User: A tryptophan sits in a loop at the binding site of this target, a cytoplasmic protein from Actinomycetota (possibly just one domain). How does the 69-residue minibinder meet it?

Target: MQTFLPYPSFEATAEVLDRARLGKQRVEALQILRALTVPGYGWQHHPAVAMWAGYEEALACYGLTICATWTAAGRKDTCAATIQTDFEAATHRRLIRSWSALRTAGELPPWLGDPDFHRAHQSALLRKNREYYLRYFPDVPDDLPYVWPESDRPRTRLRHDRAR

Starting binder: MSDYARKFYDAAKHFNNEDDLINLAKDFIAEMINYEGVDPKEARRDVTATLKIAIKELRERLAAEAANQ

A model of the two together, with the target as the first chain:
């Protein structure tokens, strides 16, 4: 389970992901959103979940960007509607702002743009499909360890924990 | 169906390709072992049984779509 980010831009990321990664990231973004927002969903200790804590809107933006690129390639998608529904249920808001609006508002995660983080993801993609990713990352070694950054925010309180 | 097999099953509905389902199953088994502490034999058994169901339902869905075209 991972949100692949070879670049800080979600659109640039989606454009370079191979078909298998692109298709899977739709579902993994939804699973991470549910792990953050649905009591008892699971994956509570996964570092891919922890790094998005308090950035559920940015994560939803990532997932919607992946889904939009998938459908622009002529493929069917059911994840975008589900991400939207789950985000609304968790936050009581309908709007998911664009990447640039989130950046201006300070609502992108602090690790986004860290060159060591993005380079580790480029290395990981080379391990997944070297022939495909070598044209994009020719100077990146394929043996860099993952960087699992920390969020600077606590997890969002669950709905039942806020009832008084 | 176990809680993890249910999550795999729900995720599988978003794919329209059998190879993608097989790859998803392999990743689920690895995540169950490494991050949820599930016994490897149990993880493989539960996910493989659910994968067979997911593939059958995918084939039925694709056949229904072809009949409507």
């Amino acid at each position: 389970m991972q949100t692949f980010l070879p670049y800080p831009s979600f659109e640039a990321t989606a454009e370079v992901l191979d078909r298998a990664r692109l298709g899977k990231q739709r579902v993994e973004a939804l699973q991470i959103l549910r792990a953050l927002t649905v009591p008892g969903y699971g994956w509570q200790h996964h570092p891919a979940v922890a790094m998005w804590a308090g950035y559920e809107e940015a994560l939803a933006c990532y997932g919607l960007t992946i889904c939009a690129t998938w459908t622009a390639a002529g493929r069917k998608d059911t994840c975008a509607a589900t991400i939207q529904t789950d985000f609304e249920a968790a936050t009581h808001r309908r709007l998911i702002r664009s990447w640039s609006a989130l950046r201006t508002a300070g609502e992108l995660p602090p690790w986004l743009g860290d060159p060591d983080f993005h380079r580790a993801h480029q290395s990981a993609l080379l391990r997944k499909n070297r022939e495909y990713y070598l044209r994009y990352f020719p100077d990146v070694p394929d043996d860099l360890p993952y960087v699992w950054p920390e969020s600077d925010r606590p997890r969002t309180r669950l709905r039942h924990d806020r009832a008084r | 169906m176990s809680d993890y097999a249910r999550k795999f099953y729900d995720a599988a509905k978003h794919f329209n390709n059998e190879d993608d389902l097989i790859n998803l199953a392999k990743d689920f088994i690895a995540e169950m072992i490494n991050y949820e502490g599930v016994d490897p034999k149990e993880a493989r058994r539960d996910v493989t049984a659910t994968l067979k169901i997911a593939i059958k339902e995918l084939r039925e869905r694709l056949a229904a779509e072809a009949a409507n075209q």

Expert: That tryptophan, target W43, touches binder Y4, F28, E31 and E36. Elsewhere, binder H14 and F15 rest against target V27, while binder D20, D27 and E65 form salt bridges with target R19, K24 and K76. All structures and outcomes here are computational predictions, and none has been measured experimentally.

User: What happens with H14->D and D27->E?

Expert: Binder H14, in helix 1, hydrogen-bonds to target R26 and T78 and touches V27 and C79. Binder D27, in helix 2, pairs with target K24. The candidate ranks far lower than the start, with no reliable placement on the target. Losing the histidine ring may be responsible, but the two substitutions cannot be separated.

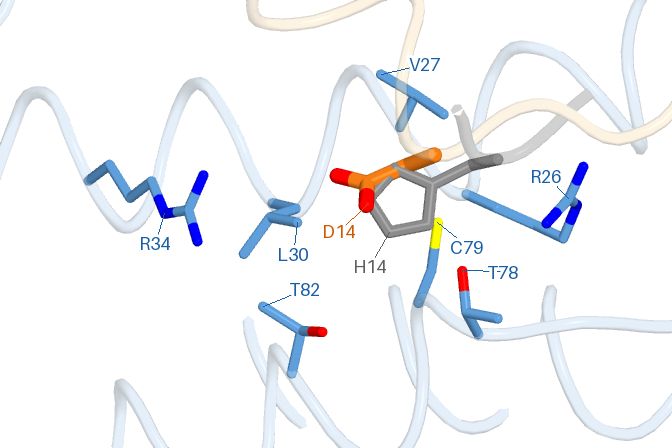
H14->D near target R26, V27 and T78, with the old side chain gray, the new one orange and target residues blue. Each close-up shows one of several predicted models, with close polar atoms joined by dashes; some don't hold up in repeat predictions, and the text doesn't count them.

User: And A11->V with F15->W?

Expert: Binder A11, in helix 1, grazes target V27 and Q31; F15, in the binder's following loop, lies against target G23, K24 and V27. The pair is predicted to be deleterious. No dependable binding arrangement emerges, so crowding by the larger side chains is only a guess.

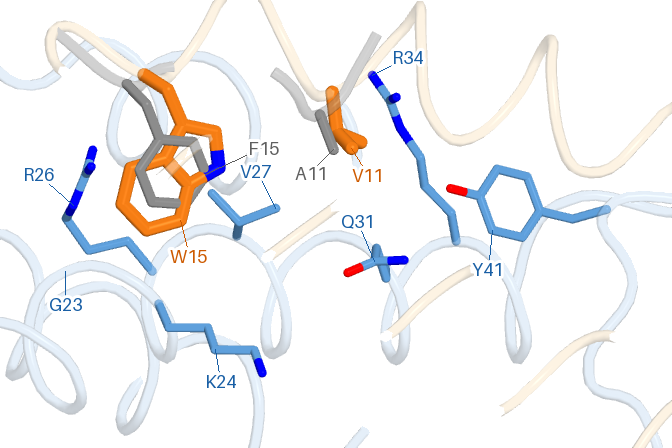
F15->W and A11->V beside target G23, K24, V27 and Q31.

User: What about K7->I?

Expert: Binder K7, in helix 1, leans on target Y41 and hydrogen-bonds to its backbone. This candidate ranks far higher and becomes the working design. Isoleucine gives up the bond but still meets Y41, whose aromatic ring probably prefers a nonpolar neighbor. Binder Y4 and E36 gain hydrogen bonds to the target backbone, and binder M32 reaches target W43.

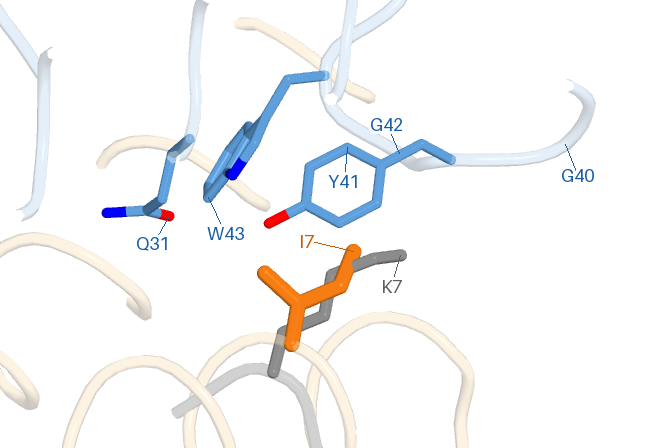
K7->I beside target Y41 and W43.

User: How does N16->H fare?

Expert: Binder loop residue N16 only brushes target K76. The substitution is predicted to be strongly deleterious. Histidine makes fuller contact with K76, while binder E36 loses a hydrogen bond to the target backbone. These changes hardly explain so large a drop.

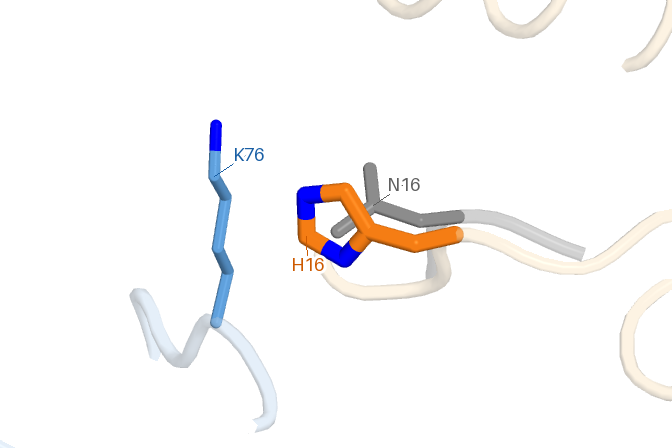
N16->H next to target K76.

User: What does A11->G do?

Expert: It removes the methyl group lying lightly against target V27 and Q31, and the candidate ranks lower. Glycine stays near both, but binder Y4 and E36 each lose a bond to the target backbone. Glycine's flexibility may loosen helix 1.

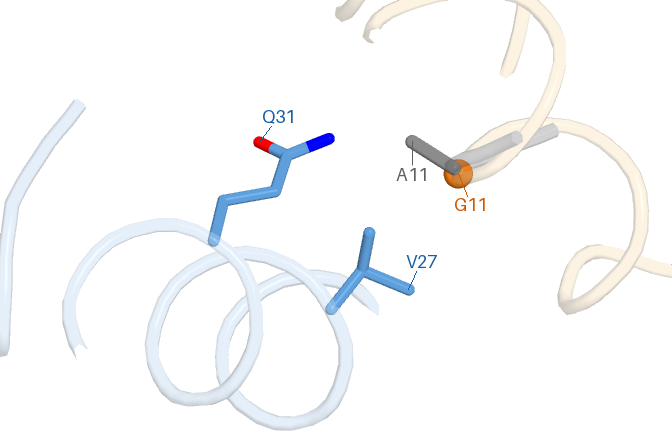
A11->G opposite target V27 and Q31.

User: Suppose F15->L comes with L24->A?

Expert: Binder F15 covers target K24 and V27, and binder L24, in helix 2, just reaches that lysine. This ranks below the working design. The binder sits differently, with both new residues against target W43, suggesting that one or both larger side chains help set its orientation.

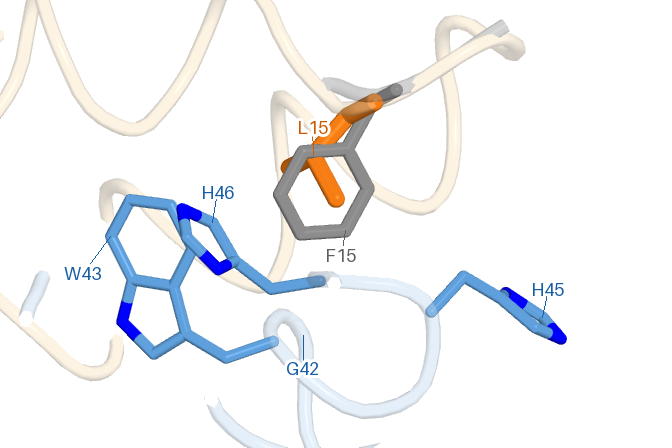
F15->L near target G42 and W43, with the old binder overlaid on the new pose.

User: And A11->M with N23->D?

Expert: Both original residues make only glancing contact: A11 with target V27 and Q31, and N23, in helix 2, with target K24. The pair is predicted to be beneficial and is carried forward. Methionine spreads across target V27, L30 and Q31, while aspartate forms salt bridges with target R21 and K24. Fuller packing, charge pairing or both could account for the gain.

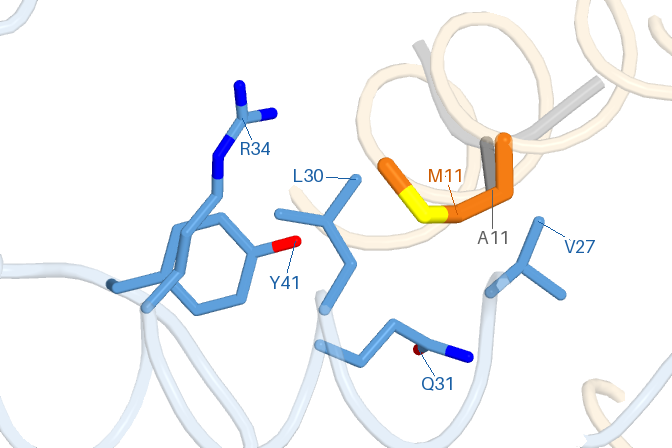
A11->M among target V27, L30 and Q31.

User: What comes of D10->E with Y35->E?

Expert: Binder D10, in helix 1, has no lasting target contact, whereas Y35, in helix 2, rests on target H46 and P47. The candidate ranks lower. Binder E10 stays free, and E35 merely skims target K128 and Y146 as the binder shifts, pulling its Y4 off target W43. The tyrosine ring plausibly steadies this end of the interface.

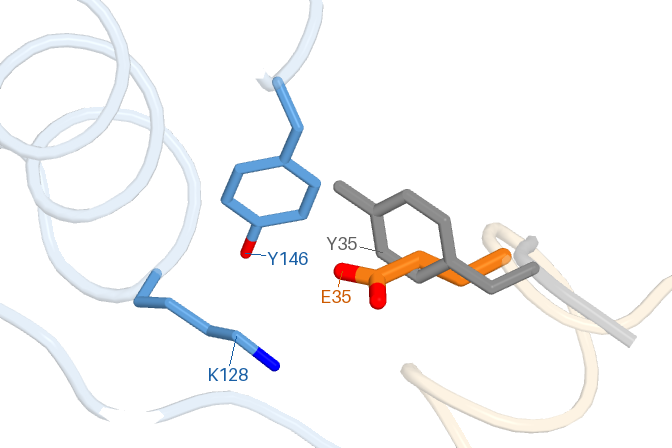
Y35->E near target K128 and Y146, with the old binder overlaid on the new pose.

User: How about E31->W alone?

Expert: Binder E31, in helix 2, touches target W43 and hydrogen-bonds to target H46 and the M1 backbone. The predicted effect is strongly deleterious. Tryptophan contacts target W43, H46 and P47 but makes neither bond, so this spot seems to need a hydrogen-bond acceptor more than added bulk.

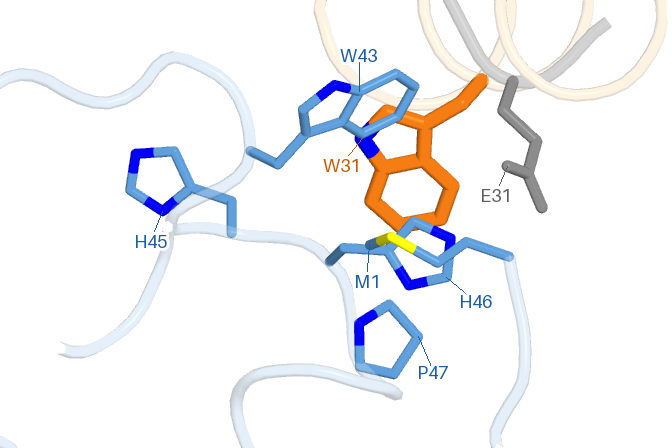
E31->W among target M1, W43, H46 and P47.

User: What if M11->I accompanies F28->M?

Expert: Binder M11 spans target V27, L30 and Q31; binder F28, in helix 2, meets target Q31 and W43. The ranking is about the same, so the working design stays. Isoleucine lets go of target L30 and the new methionine of target Q31, but binder D27 gains a salt bridge with target K128, which may compensate.

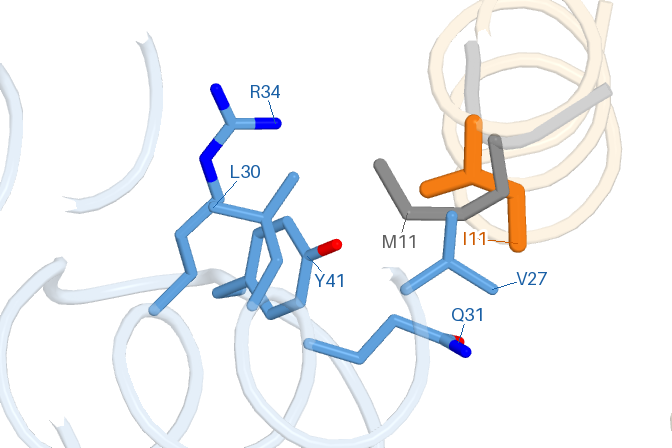
M11->I facing target V27, L30 and Q31.

User: And D10->L with D20->T?

Expert: Binder D10 has no regular partner, while D20, in helix 2, pairs with target R19. This candidate ranks far lower. Leucine finds no steady contact, and threonine only grazes target A20 and K24. The lost salt bridge is the likelier cause, though an exposed leucine may contribute.

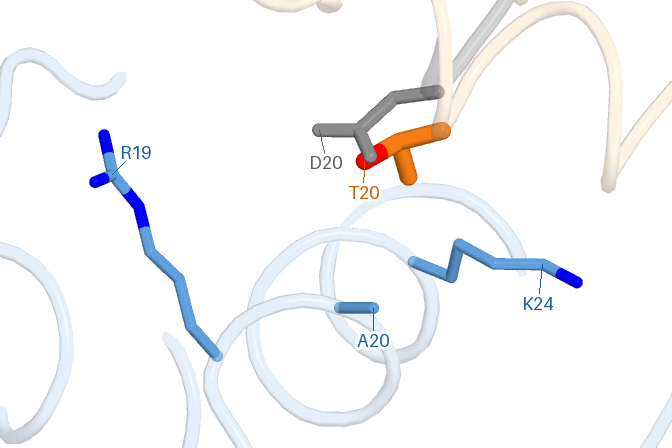
D20->T near target R19, A20 and K24.

User: Where do M11->Q and L24->R land?

Expert: Binder M11 lies across target V27, L30 and Q31, and binder L24 skirts target K24. Together the substitutions are predicted to be roughly neutral and are not kept. Both new residues hydrogen-bond to target Q31, and arginine pairs with target E28. These polar gains may offset lost contacts, including methionine's with L30.

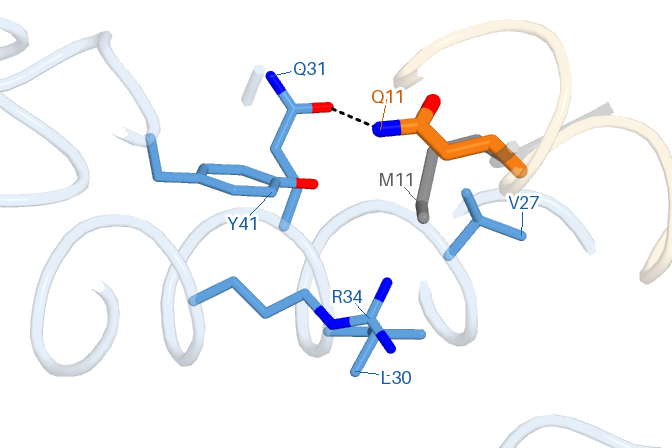
M11->Q beside target V27, L30 and Q31.

User: What about M11->Y with F28->Y?

Expert: These replace the methionine on target V27, L30 and Q31 and the phenylalanine on target Q31 and W43. The result ranks lower. Binder Y11 hydrogen-bonds to target Y41 and binder Y28 to target W43, but binder Y4 loses its bond to the W43 backbone. The bulkier residues may fit awkwardly, though the contacts leave this unclear.

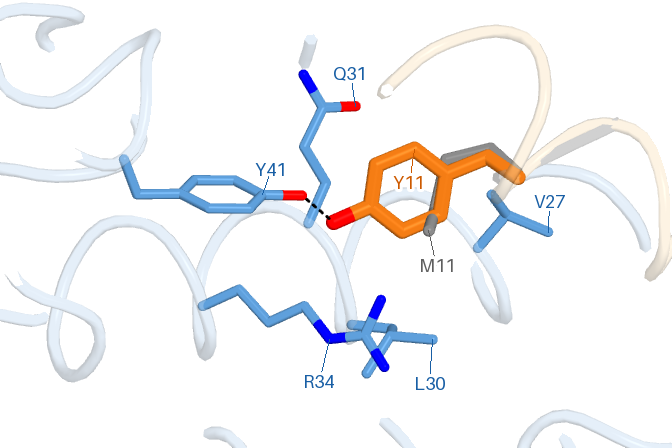
M11->Y among target V27, L30, Q31 and Y41.

User: How do D3->K and L24->Y compare?

Expert: Binder D3, in helix 1, has no consistent target contact, and L24 sits at the fringe of target K24. The candidate ranks higher and becomes the working design. Lysine hydrogen-bonds to the backbone of target G40; tyrosine lies against target K24 and V27 and hydrogen-bonds to Q31. Engaging these underused positions probably outweighs some contacts lost by binder Y4, though neither substitution can take sole credit.

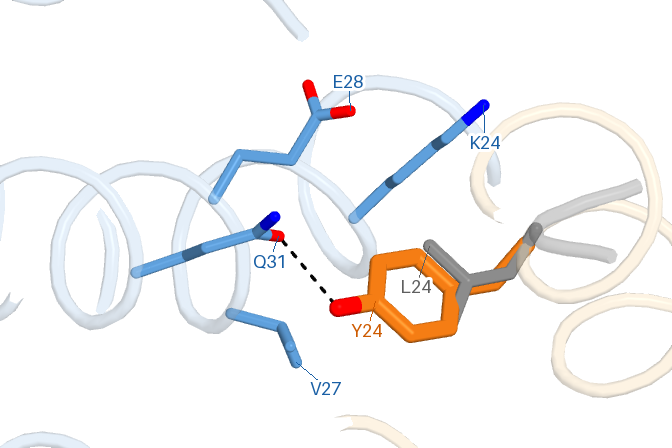
L24->Y beside target K24, V27, E28 and Q31.

User: And N17->Q with D20->E?

Expert: Binder loop residue N17 brushes target R19, the salt-bridge partner of binder D20. The ranking hardly moves, and neither substitution is kept. Glutamine remains peripheral and glutamate preserves the bridge, suggesting that charge matters more than length at binder position 20.

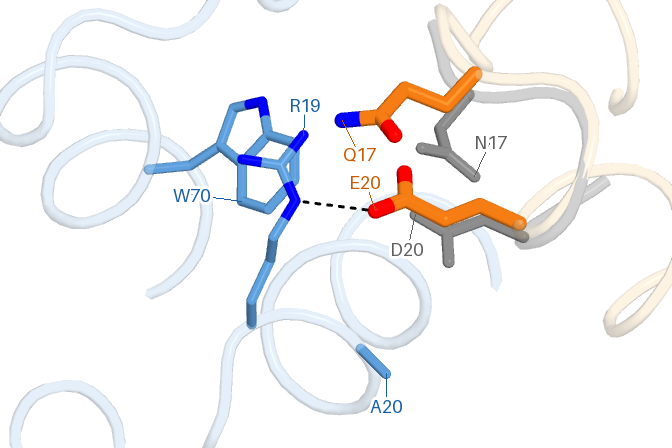
D20->E and N17->Q near target R19 and A20.

User: What follows from E31->D with E42->K?

Expert: Binder E31 touches target M1, W43 and H46, hydrogen-bonding to the histidine; binder E42, in helix 3, has no stable target contact. The pair is predicted to be about neutral, leaving the working design unchanged. Lysine stays clear of the target, while aspartate retains those contacts and bonds to the M1 backbone. A shorter carboxylate apparently suffices.

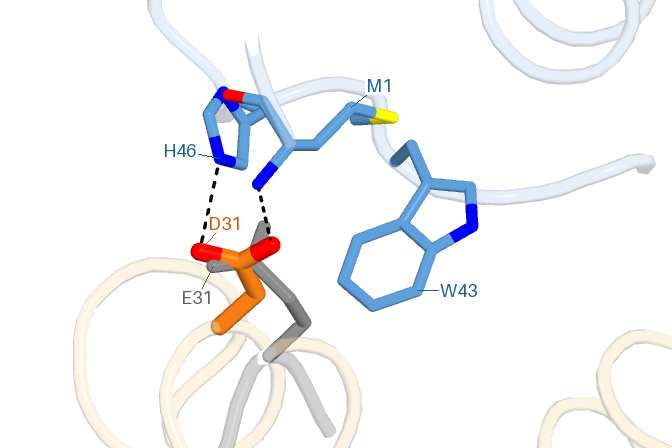
E31->D among target M1, W43 and H46.

User: What does D10->A do?

Expert: Binder D10 now makes faint contact with target R34. The candidate ranks about level and is not adopted. Alanine's contact is just as faint, so the aspartate's charge probably contributes little.

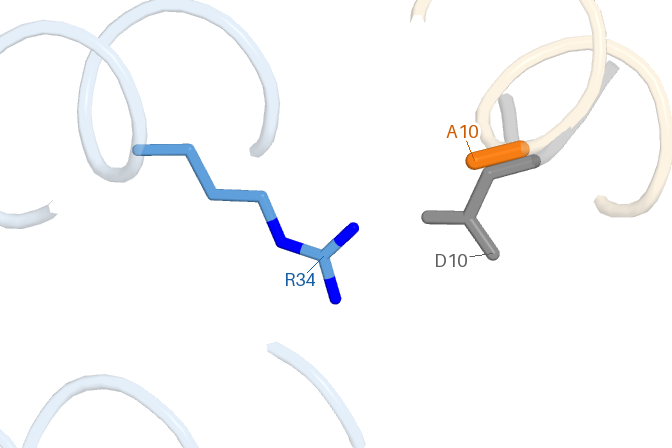
D10->A next to target R34.

User: Which design ranks highest overall, and what does this target want?

Expert: The working design with D3->K, K7->I, A11->M, N23->D and L24->Y leads, ranking far higher than the start, with a confidently predicted interface.

Its sequence: MSKYARIFYDMAKHFNNEDDLIDYAKDFIAEMINYEGVDPKEARRDVTATLKIAIKELRERLAAEAANQ

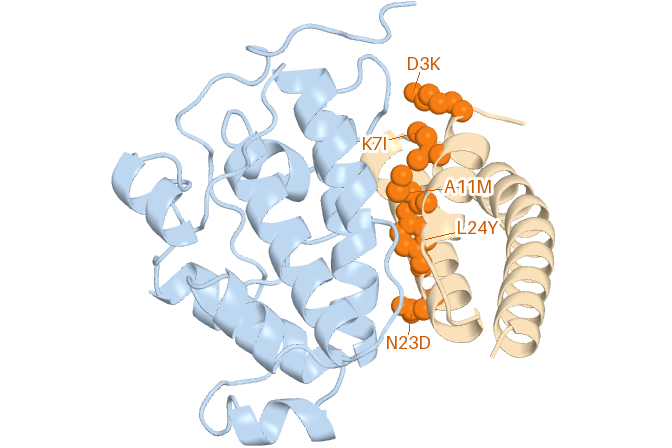
The final complex, with the target pale blue, the binder pale orange and side chains that differ from the start as orange spheres.

On binder helix 1, the predictions favor nonpolar isoleucine at position 7 against target Y41, the only gain traced to a single substitution. They also favor methionine at 11 across target V27, L30 and Q31, although isoleucine and glutamine are tolerated in paired substitutions.

On helix 2, they favor acidic side chains at 20, for target R19, and at 31, for target M1 and H46; either length seems acceptable. Binder D23 and Y24 engage target K24, and binder K3 reaches target G40, each as part of a beneficial pair. The binder's rings at H14, F15 and Y35 look worth keeping, also on paired evidence, while its Y4, F28 and E36 surround target W43.

The predictions disfavor glycine at binder position 11, histidine at 16, tryptophan at 31, and tyrosines at 11 and 28 together. Added bulk looks most promising where it fills loose contact with the target's K24-to-Q31 helix while leaving the binder's acidic anchors in place.